# Nanobody variants against an alphaproteobacterial DNA transformation protein

Target, a DNA transformation protein from Alphaproteobacteria: MDEDLLLDLFSTLPAVRIKRMFGGQGIFSDDLMVAIVISGEIQMKVDEETRSAFEQAGCTQWAYLRKGRPVPMSFYSLPEEALDDMDEMALWAERAFQAAKRTAEKAPRKQRAKRKSARAEVIG

Starting binder, a 116-residue nanobody: EVQLVESGGGLVQPGRSLTLSCAASGFTSSITAVGWYRQAPGKQRELVAAIIGGVIKYADSVKGRFTISRDNAKNSIYLQMNSLRPEDTALYYCAALTDARSRDYWGQGTQVTVSS

In silico complex, binder last:
Amino acid sequence: MDEDLLLDLFSTLPAVRIKRMFGGQGIFSDDLMVAIVISGEIQMKVDEETRSAFEQAGCTQWAYLRKGRPVPMSFYSLPEEALDDMDEMALWAERAFQAAKRTAEKAPRKQRAKRKSARAEVIG
Amino acid sequence: EVQLVESGGGLVQPGRSLTLSCAASGFTSSITAVGWYRQAPGKQRELVAAIIGGVIKYADSVKGRFTISRDNAKNSIYLQMNSLRPEDTALYYCAALTDARSRDYWGQGTQVTVSS
């Protein structure tokens, strides 16, 4: 997908960059992935707090089959109206950025000093 | 944190086959994409094959000759390389993208040398 278009769509987010990766394009804001473009489709980062907004807008969760069973991804399609309305696009981009931030805050990091092992071993 | 370890590289004659393996460990349940990259001396690292979600991508230069696959039960990613050519000579890296931190992890690489 055209990089200038993608930069415009995400222009309201801080420090946006696009990286070619795994046969697609990752859109990053402050080094957090807020969207993936694969096969010409924009997939927006979503978490439990933002999922209902995407579903109510009629967006489709990205999922694939593994051994005949669906494996849902934490990504949803972008609403079509956002492509033609930058105020709407800004709202969807912000939701994706906040979902990416919350996801990164919950992610396990490299292990810390063992003081946390006794009580915090399951935090990751 | 995800650790990736490649194996299966070596010296082979043109026209032969080789299978690369990549063992993933750590927090593998959050892996969104996996792939194989390669870097020949003096060249930039290039994508060879990837799986992102259910979408499989190949570099044009390897289509029809290479096949990427993933065995989630073994936390392993494979690259089957058939009809090898001298231009396939490179250091092959396994890579993964996690959902949780939106960042790539890389293995140390395994050398493939195709020479008569």
């Amino acid at each position: 997908m055209d990089e200038d278009l993608l930069l415009d769509l995400f222009s309201t987010l801080p420090a946006v960059r696009i990286k070619r990766m795994f046969g697609g394009q990752g859109i990053f804001s402050d080094d957090l992935m807020v969207a993936i473009v694969i096969s010409g489709e924009i997939q927006m980062k979503v978490d439990e707090e933002t999922r209902s907004a995407f579903e109510q807008a009629g967006c489709t969760q990205w999922a694939y089959l593994r051994k005949g069973r669906p494996v849902p991804m934490s990504f949803y399609s972008l609403p079509e109206e956002a492509l033609d309305d930058m105020d709407e696009m800004a709202l969807w981009a912000e939701r994706a950025f906040q979902a990416a931030k919350r996801t990164a805050e919950k992610a396990p990091r490299k292990q810390r000093a063992k003081r946390k092992s006794a009580r915090a071993e399951v935090i990751g | 944190e995800v650790q990736l370890v490649e194996s299966g590289g070596g010296l082979v004659q043109p026209g032969r086959s080789l299978t690369l393996s990549c063992a993933a460990s750590g927090f593998t349940s959050s892996i969104t994409a996996v792939g194989w990259y390669r870097q020949a001396p003096g060249k930039q690292r290039e994508l060879v094959a990837a799986i992102i979600g259910g979408v499989i991508k190949y570099a044009d230069s390897v289509k029809g000759r290479f096949t990427i696959s993933r065995d989630n039960a073994k936390n392993s990613i494979y690259l089957q390389m058939n009809s090898l050519r001298p231009e396939d000579t490179a250091l092959y890296y396994c890579a993964a993208l996690t959902d949780a931190r939106s960042r790539d992890y890389w293995g140390q690489g395994t050398q493939v040398t195709v020479s008569s």

All structures and binding effects described here were computed, and none was measured. Residues are numbered sequentially along each chain, without an antibody numbering scheme.

In the starting model, target Phe22 projected from a loop and was surrounded by binder Ala33, Tyr37, Leu47, Ala50, Ala95 and Leu97. The binder's second complementarity-determining loop, CDR2, lay against target Ile36, Ile38 and Trp62. Its CDR3 reached target Lys19, Met33 and Lys45, along with the stretch around Ala107. Each round was compared with the parent sequence, meaning the best design up to that point.

## CDR3 near target Lys45, and the CDR2 face

In round 1, the prediction for Asp99→Asn in CDR3 was a large loss of binding. Binder Asp99 had formed a salt bridge with target Lys45 and a hydrogen bond with target Ser74. The variant could not be placed reliably on the target, so its contacts were unknown. Asparagine is about the size of aspartate but neutral, which suggested that the charge mattered.

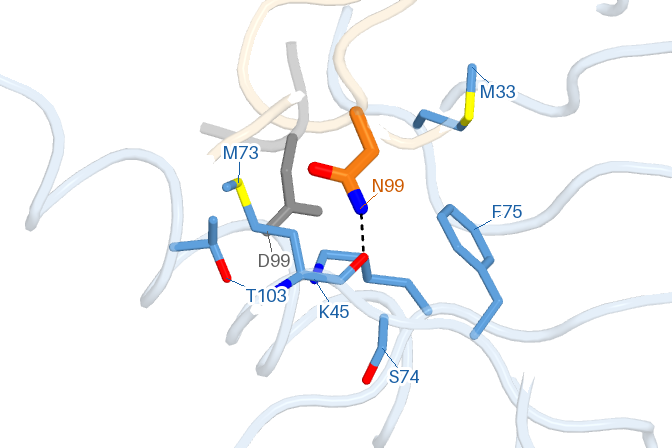
Asp99→Asn, with the old side chain in gray, the new one in orange, and target residues including Lys45 and Ser74 in blue. Here and below, any dashes link polar atoms that lie close in one sampled model; the text goes by what most predictions agree on, which may be fewer bonds.

With Ile52→Leu + Arg101→Thr present in round 2, the binder's modelled hold on the target tightened. In CDR2, Ile52 had rested against target Ile36, Ile38 and Trp62, whereas Leu52 met Phe22, Ile38 and Trp62. In CDR3, Arg101 had leaned on target Ala107, which Thr101 only grazed. The binder also shifted, and its Gly53 backbone gained a hydrogen bond to target Trp62. Leucine's different branching may have suited this hydrophobic surface, but neither mutation could be credited separately. Both entered the parent sequence.

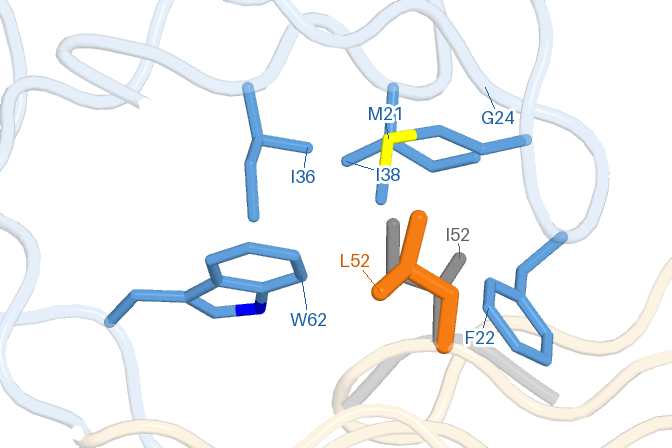
Ile52→Leu beside target Phe22, Ile36, Ile38 and Trp62.

Round 3 introduced Ala50→Val in CDR2, and predicted binding went down sharply. Binder Ala50 had sat directly against target Phe22, and the valine variant yielded no trustworthy complex. Its extra methyl groups probably crowded the space occupied by the aromatic ring. Alanine was retained.

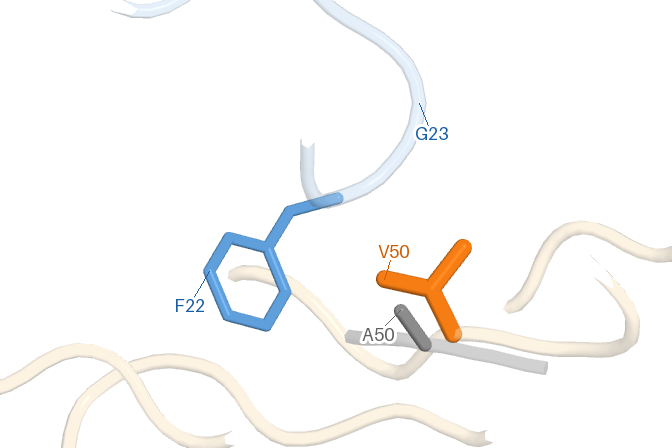
Ala50→Val beside target Phe22 and Gly23.

In round 4, Gly53→Leu in CDR2 was expected to improve binding. Glycine had offered only its backbone hydrogen bond to target Trp62. Leucine kept that bond and added side-chain contacts with target Ile36, Ile38, Gln43, Trp62, Met73 and Phe75, apparently filling a largely hydrophobic hollow. Nearby, binder Val55 replaced Leu52 against target Trp62, and binder Thr32 moved from target Met73 to Phe75. The parent sequence now carried Leu52, Leu53 and Thr101.

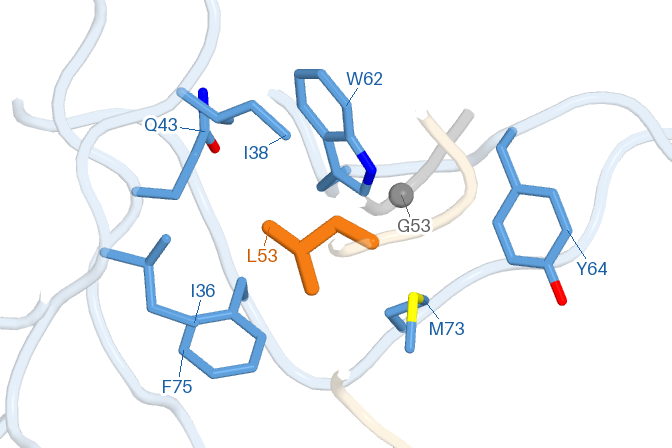
Gly53→Leu among target Ile36, Ile38, Gln43, Trp62, Met73 and Phe75.

## CDR3 and its neighboring loops

Gly54→Gln + Asp99→Ile + Thr101→Arg, in round 5, greatly weakened computed binding and was set aside. In CDR2, Gln54 lay against target Tyr64, which glycine had only brushed, while binder Arg101 found no stable partner. Binder Ile99 contacted target Met33, Lys45 and Phe75 but could form neither the salt bridge nor the hydrogen bond of aspartate. The mutations were not separated, although the result agreed with round 1 in suggesting that target Lys45 needed an acidic partner.

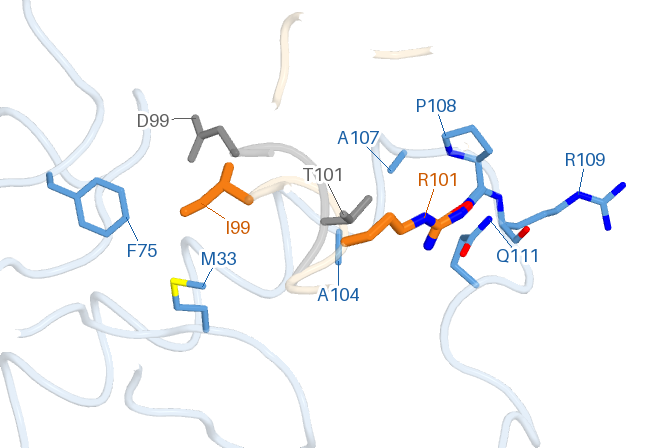
Asp99→Ile + Thr101→Arg with target Met33, Phe75, Ala107 and Pro108.

Introduced into CDR3 in round 6, Arg103→Phe gave about the same predicted affinity and was not kept. Arginine had made no lasting contact, whereas phenylalanine lay along target Lys114, Arg115 and Ala118. Elsewhere, binder Ser102 lost its hydrogen bond to the target Met33 backbone, and binder Thr32 left target Phe75. The gains and losses may have cancelled.

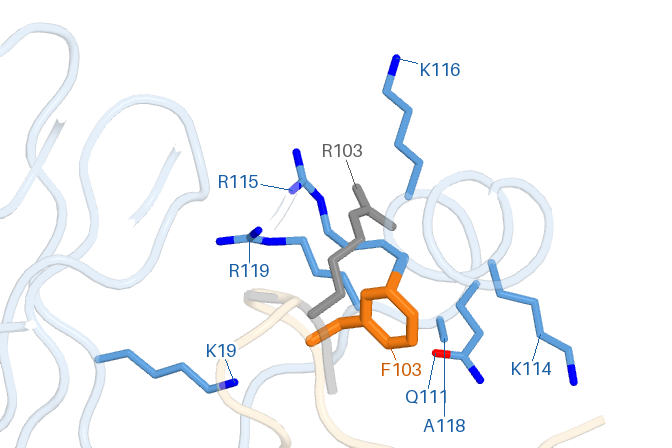
Arg103→Phe near target Lys114, Arg115 and Ala118.

The prediction for Ser102→Ile in round 7 was essentially no change in binding. This CDR3 serine had contacted target Leu32 and Met33 and hydrogen-bonded to the latter's backbone. Isoleucine instead met target Lys19, Phe28 and Asp31, with its backbone bonding to Lys19 and Asp31. The loop seemed to have an alternative arrangement of similar worth, and serine stayed.

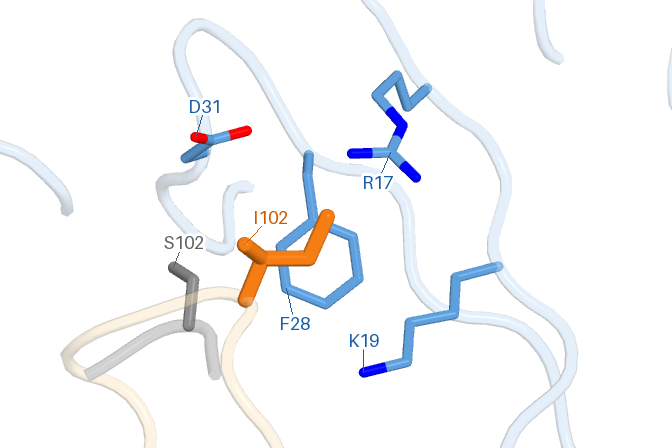
Ser102→Ile near target Lys19, Phe28 and Asp31, with the old binder superimposed on the new pose.

With Thr32→Leu + Thr101→Arg in round 8, the modelled hold on the target remained about the same. In CDR1, binder Leu32 contacted target Phe75 as threonine had. Binder Arg101 only skimmed target Ala104 and Ala107, and binder Leu53 lost contact with target Gln43. The larger side chains had found little new to engage, and the parent sequence was unchanged.

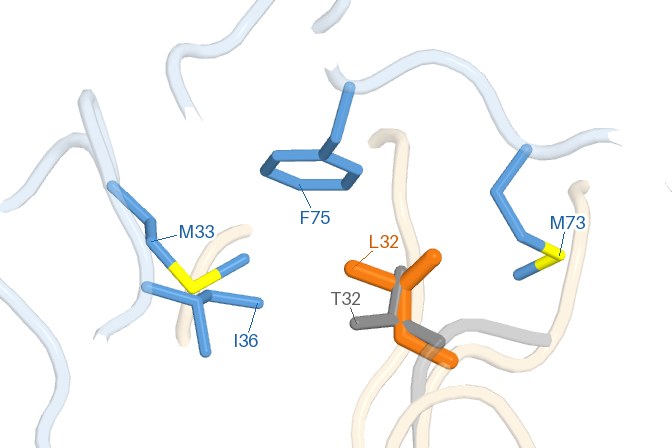
Thr32→Leu beside target Met33, Ile36, Met73 and Phe75.

## The pocket around target Phe22 and its surroundings

Round 9 combined Val34→Gly + Leu97→Thr, and predicted binding fell steeply. In CDR3, Leu97 had contacted target Met21, Phe22 and Met33, but the shorter, more polar threonine reached only Phe22. Position 34 in CDR1 was marginal to that ring before and after. Lost hydrophobic packing was a plausible cause, though glycine might also have loosened the nanobody's fold. The pair was dropped.

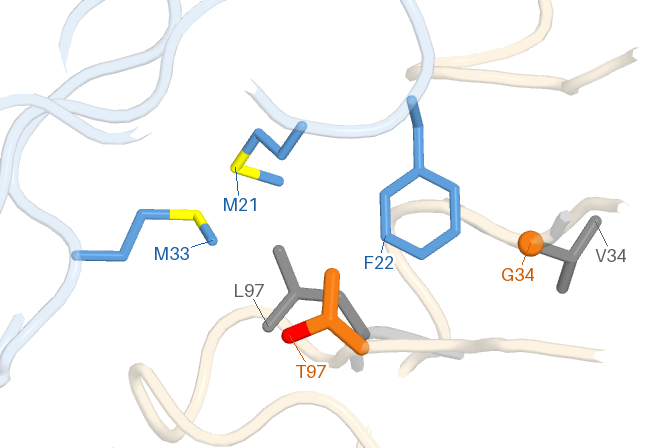
Val34→Gly + Leu97→Thr with target Met21, Phe22 and Met33.

In round 10, Ala100→Tyr in CDR3 was expected to leave binding much as it was. Alanine had contacted target Ala107, and tyrosine extended this to Thr103 and Ala104. Binder Ser102 changed hydrogen-bond partners, however, and binder Asp99 lost its bond to target Ser74, perhaps offsetting the broader contact. Tyrosine was not carried forward.

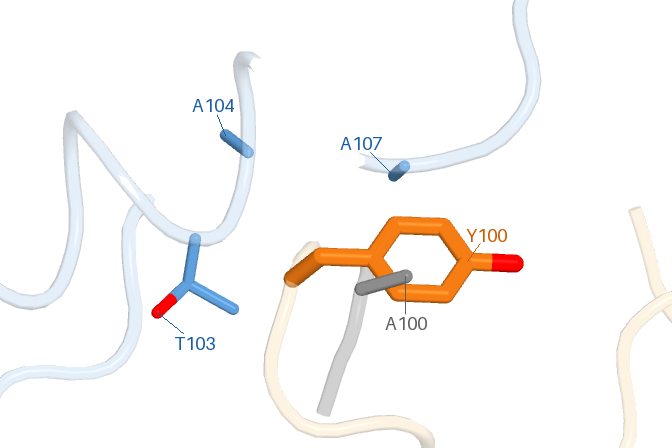
Ala100→Tyr near target Thr103, Ala104 and Ala107, with the old binder overlaid on the new pose.

Val34→Met + Gly54→Val, in round 11, left computed binding roughly unchanged. Binder Met34, like valine, scarcely reached target Phe22, while binder Val54 settled against target Trp62 and Tyr64. The binder shifted, and its Leu53 lost the backbone hydrogen bond to target Trp62, a possible price of the added packing. Neither mutation was adopted.

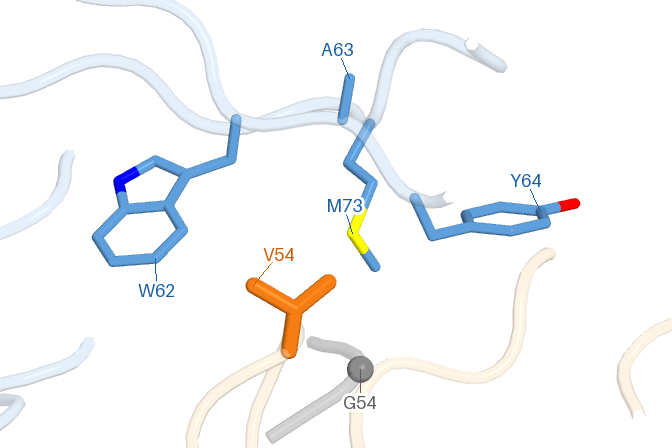
Gly54→Val beside target Trp62, Ala63, Tyr64 and Met73.

Introduced into CDR1 in round 12, Ala33→Asp severely compromised predicted affinity and was discarded. Aspartate still contacted target Phe22, as alanine had, but binder Leu52 lost that ring and binder Leu97 lost target Met21. Burying a carboxylate beside a nonpolar ring strips it of water without supplying a countercharge, which probably accounted for the penalty.

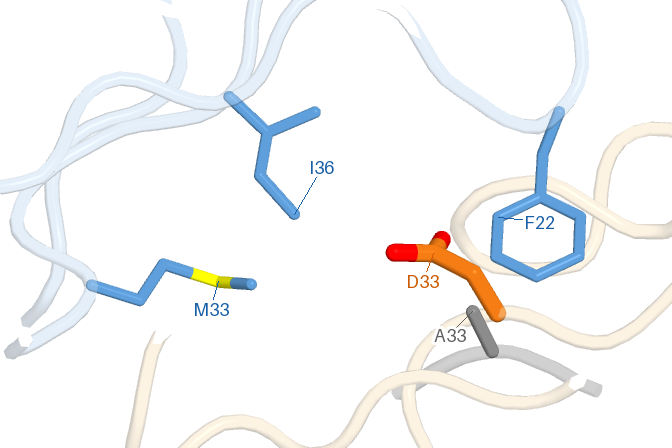
Ala33→Asp with target Phe22, Met33 and Ile36.

## The interface rim and CDR1

For Lys57→Asn + Ala100→Thr in round 13, the prediction was no appreciable change in binding. In CDR2, Lys57 had rested on target Gly23, which asparagine hardly reached. Binder position 100 exchanged target Ala107 for Thr103 and formed a hydrogen bond between its backbone and that of target Met33, while binder Ser102 lost its own bond there. This looked like an even trade, and the parent sequence stood.

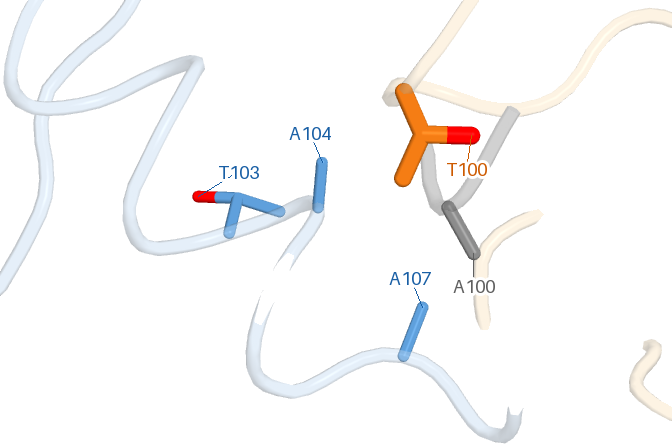
Ala100→Thr near target Thr103, Ala104 and Ala107, with the old binder superimposed on the new pose.

With Thr101→Asn in round 14, the binder's modelled hold stayed about level. Threonine had lightly touched target Ala107, whereas asparagine hydrogen-bonded to the backbone of target Gln111. Binder Ser102 again lost its bond to target Met33. A peripheral hydrogen bond competes with water and may have added little, and the mutation was not retained.

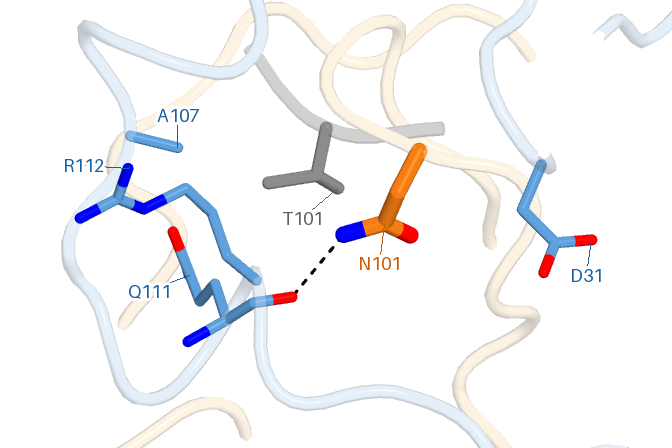
Thr101→Asn with target Asp31, Ala107, Gln111 and Arg112.

Round 15 paired Gly35→Asn + Tyr105→His, and predicted binding went down. Position 35 in CDR1 only grazed target Phe22 in either form, while His105 in CDR3 lost tyrosine's faint contact with target Gln111. The pose shifted, and binder Ala33 and Tyr37 both disengaged from target Phe22, breaking the tyrosine's hydrogen bond to its backbone. A side chain at position 35 may have disturbed the pocket, but it was not tested alone. Both mutations were dropped.

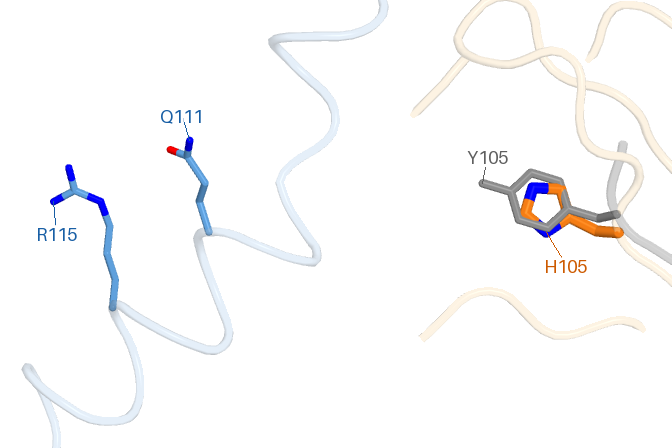
Tyr105→His near target Gln111 and Arg115.

In round 16, Thr32→Leu + Thr98→Asp + Thr101→Arg was expected to improve binding, and the variant became the parent sequence. Binder Leu32 kept threonine's contact with target Phe75. Binder Arg101 went beyond threonine's light touch on target Ala107 and hydrogen-bonded to the target Pro108 backbone, despite lying near the like-charged target Arg112. Only Thr98→Asp distinguished this variant from round 8, so it made the difference in this background. Yet neither residue at this CDR3 position held a steady contact, leaving the gain without a direct explanation. Longer-range attraction to the target's basic residues or a change in loop shape might have contributed.

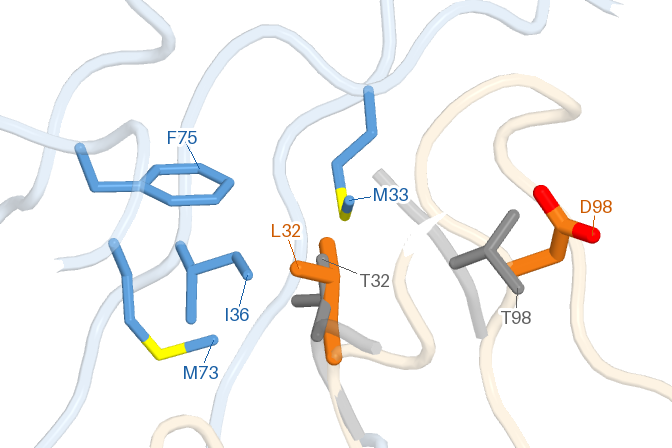
Thr32→Leu + Thr98→Asp with target Met33, Ile36, Met73 and Phe75.

## The interface as a whole

The best design came from round 16 and was predicted to bind far better than the start. It carried Thr32→Leu + Ile52→Leu + Gly53→Leu + Thr98→Asp, with position 101 back to its original arginine.

Final binder: EVQLVESGGGLVQPGRSLTLSCAASGFTSSILAVGWYRQAPGKQRELVAAILLGVIKYADSVKGRFTISRDNAKNSIYLQMNSLRPEDTALYYCAALDDARSRDYWGQGTQVTVSS

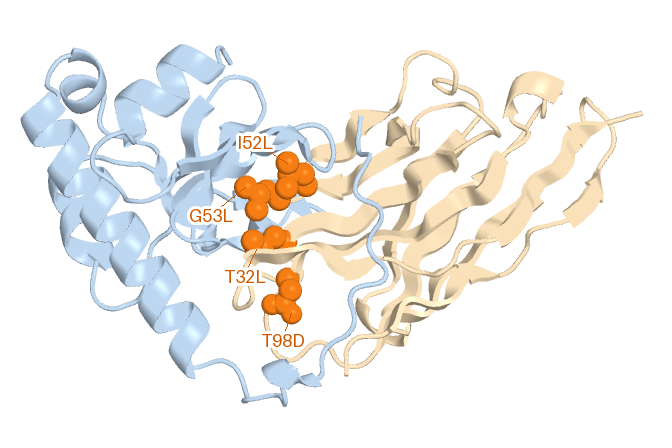
The final complex, with the target in pale blue, the binder in pale orange and side chains that differ from the start as orange spheres.

The predictions favored a binder that enclosed target Phe22 in an uncharged pocket, with small side chains at positions 33 and 50, leucine at 97, and Tyr37 bonded to the target backbone. Binder Leu47 and Ala95 completed the pocket but were never varied. In CDR2, they favored aliphatic side chains at 52 and 53, most clearly Leu53 against the hydrophobic surface around target Ile36, Trp62 and Phe75. In CDR3, they favored Asp99 opposite target Lys45 and, alongside binder Leu32 and Arg101, another aspartate at 98.

The changes to avoid, by these predictions, were added bulk at binder position 50, a negative charge at 33 and loss of the charge at 99, as well as Val34→Gly + Leu97→Thr and Gly35→Asn + Tyr105→His. Binder positions 100 to 103 tolerated varied side chains, but extra contacts there did not by themselves raise predicted affinity.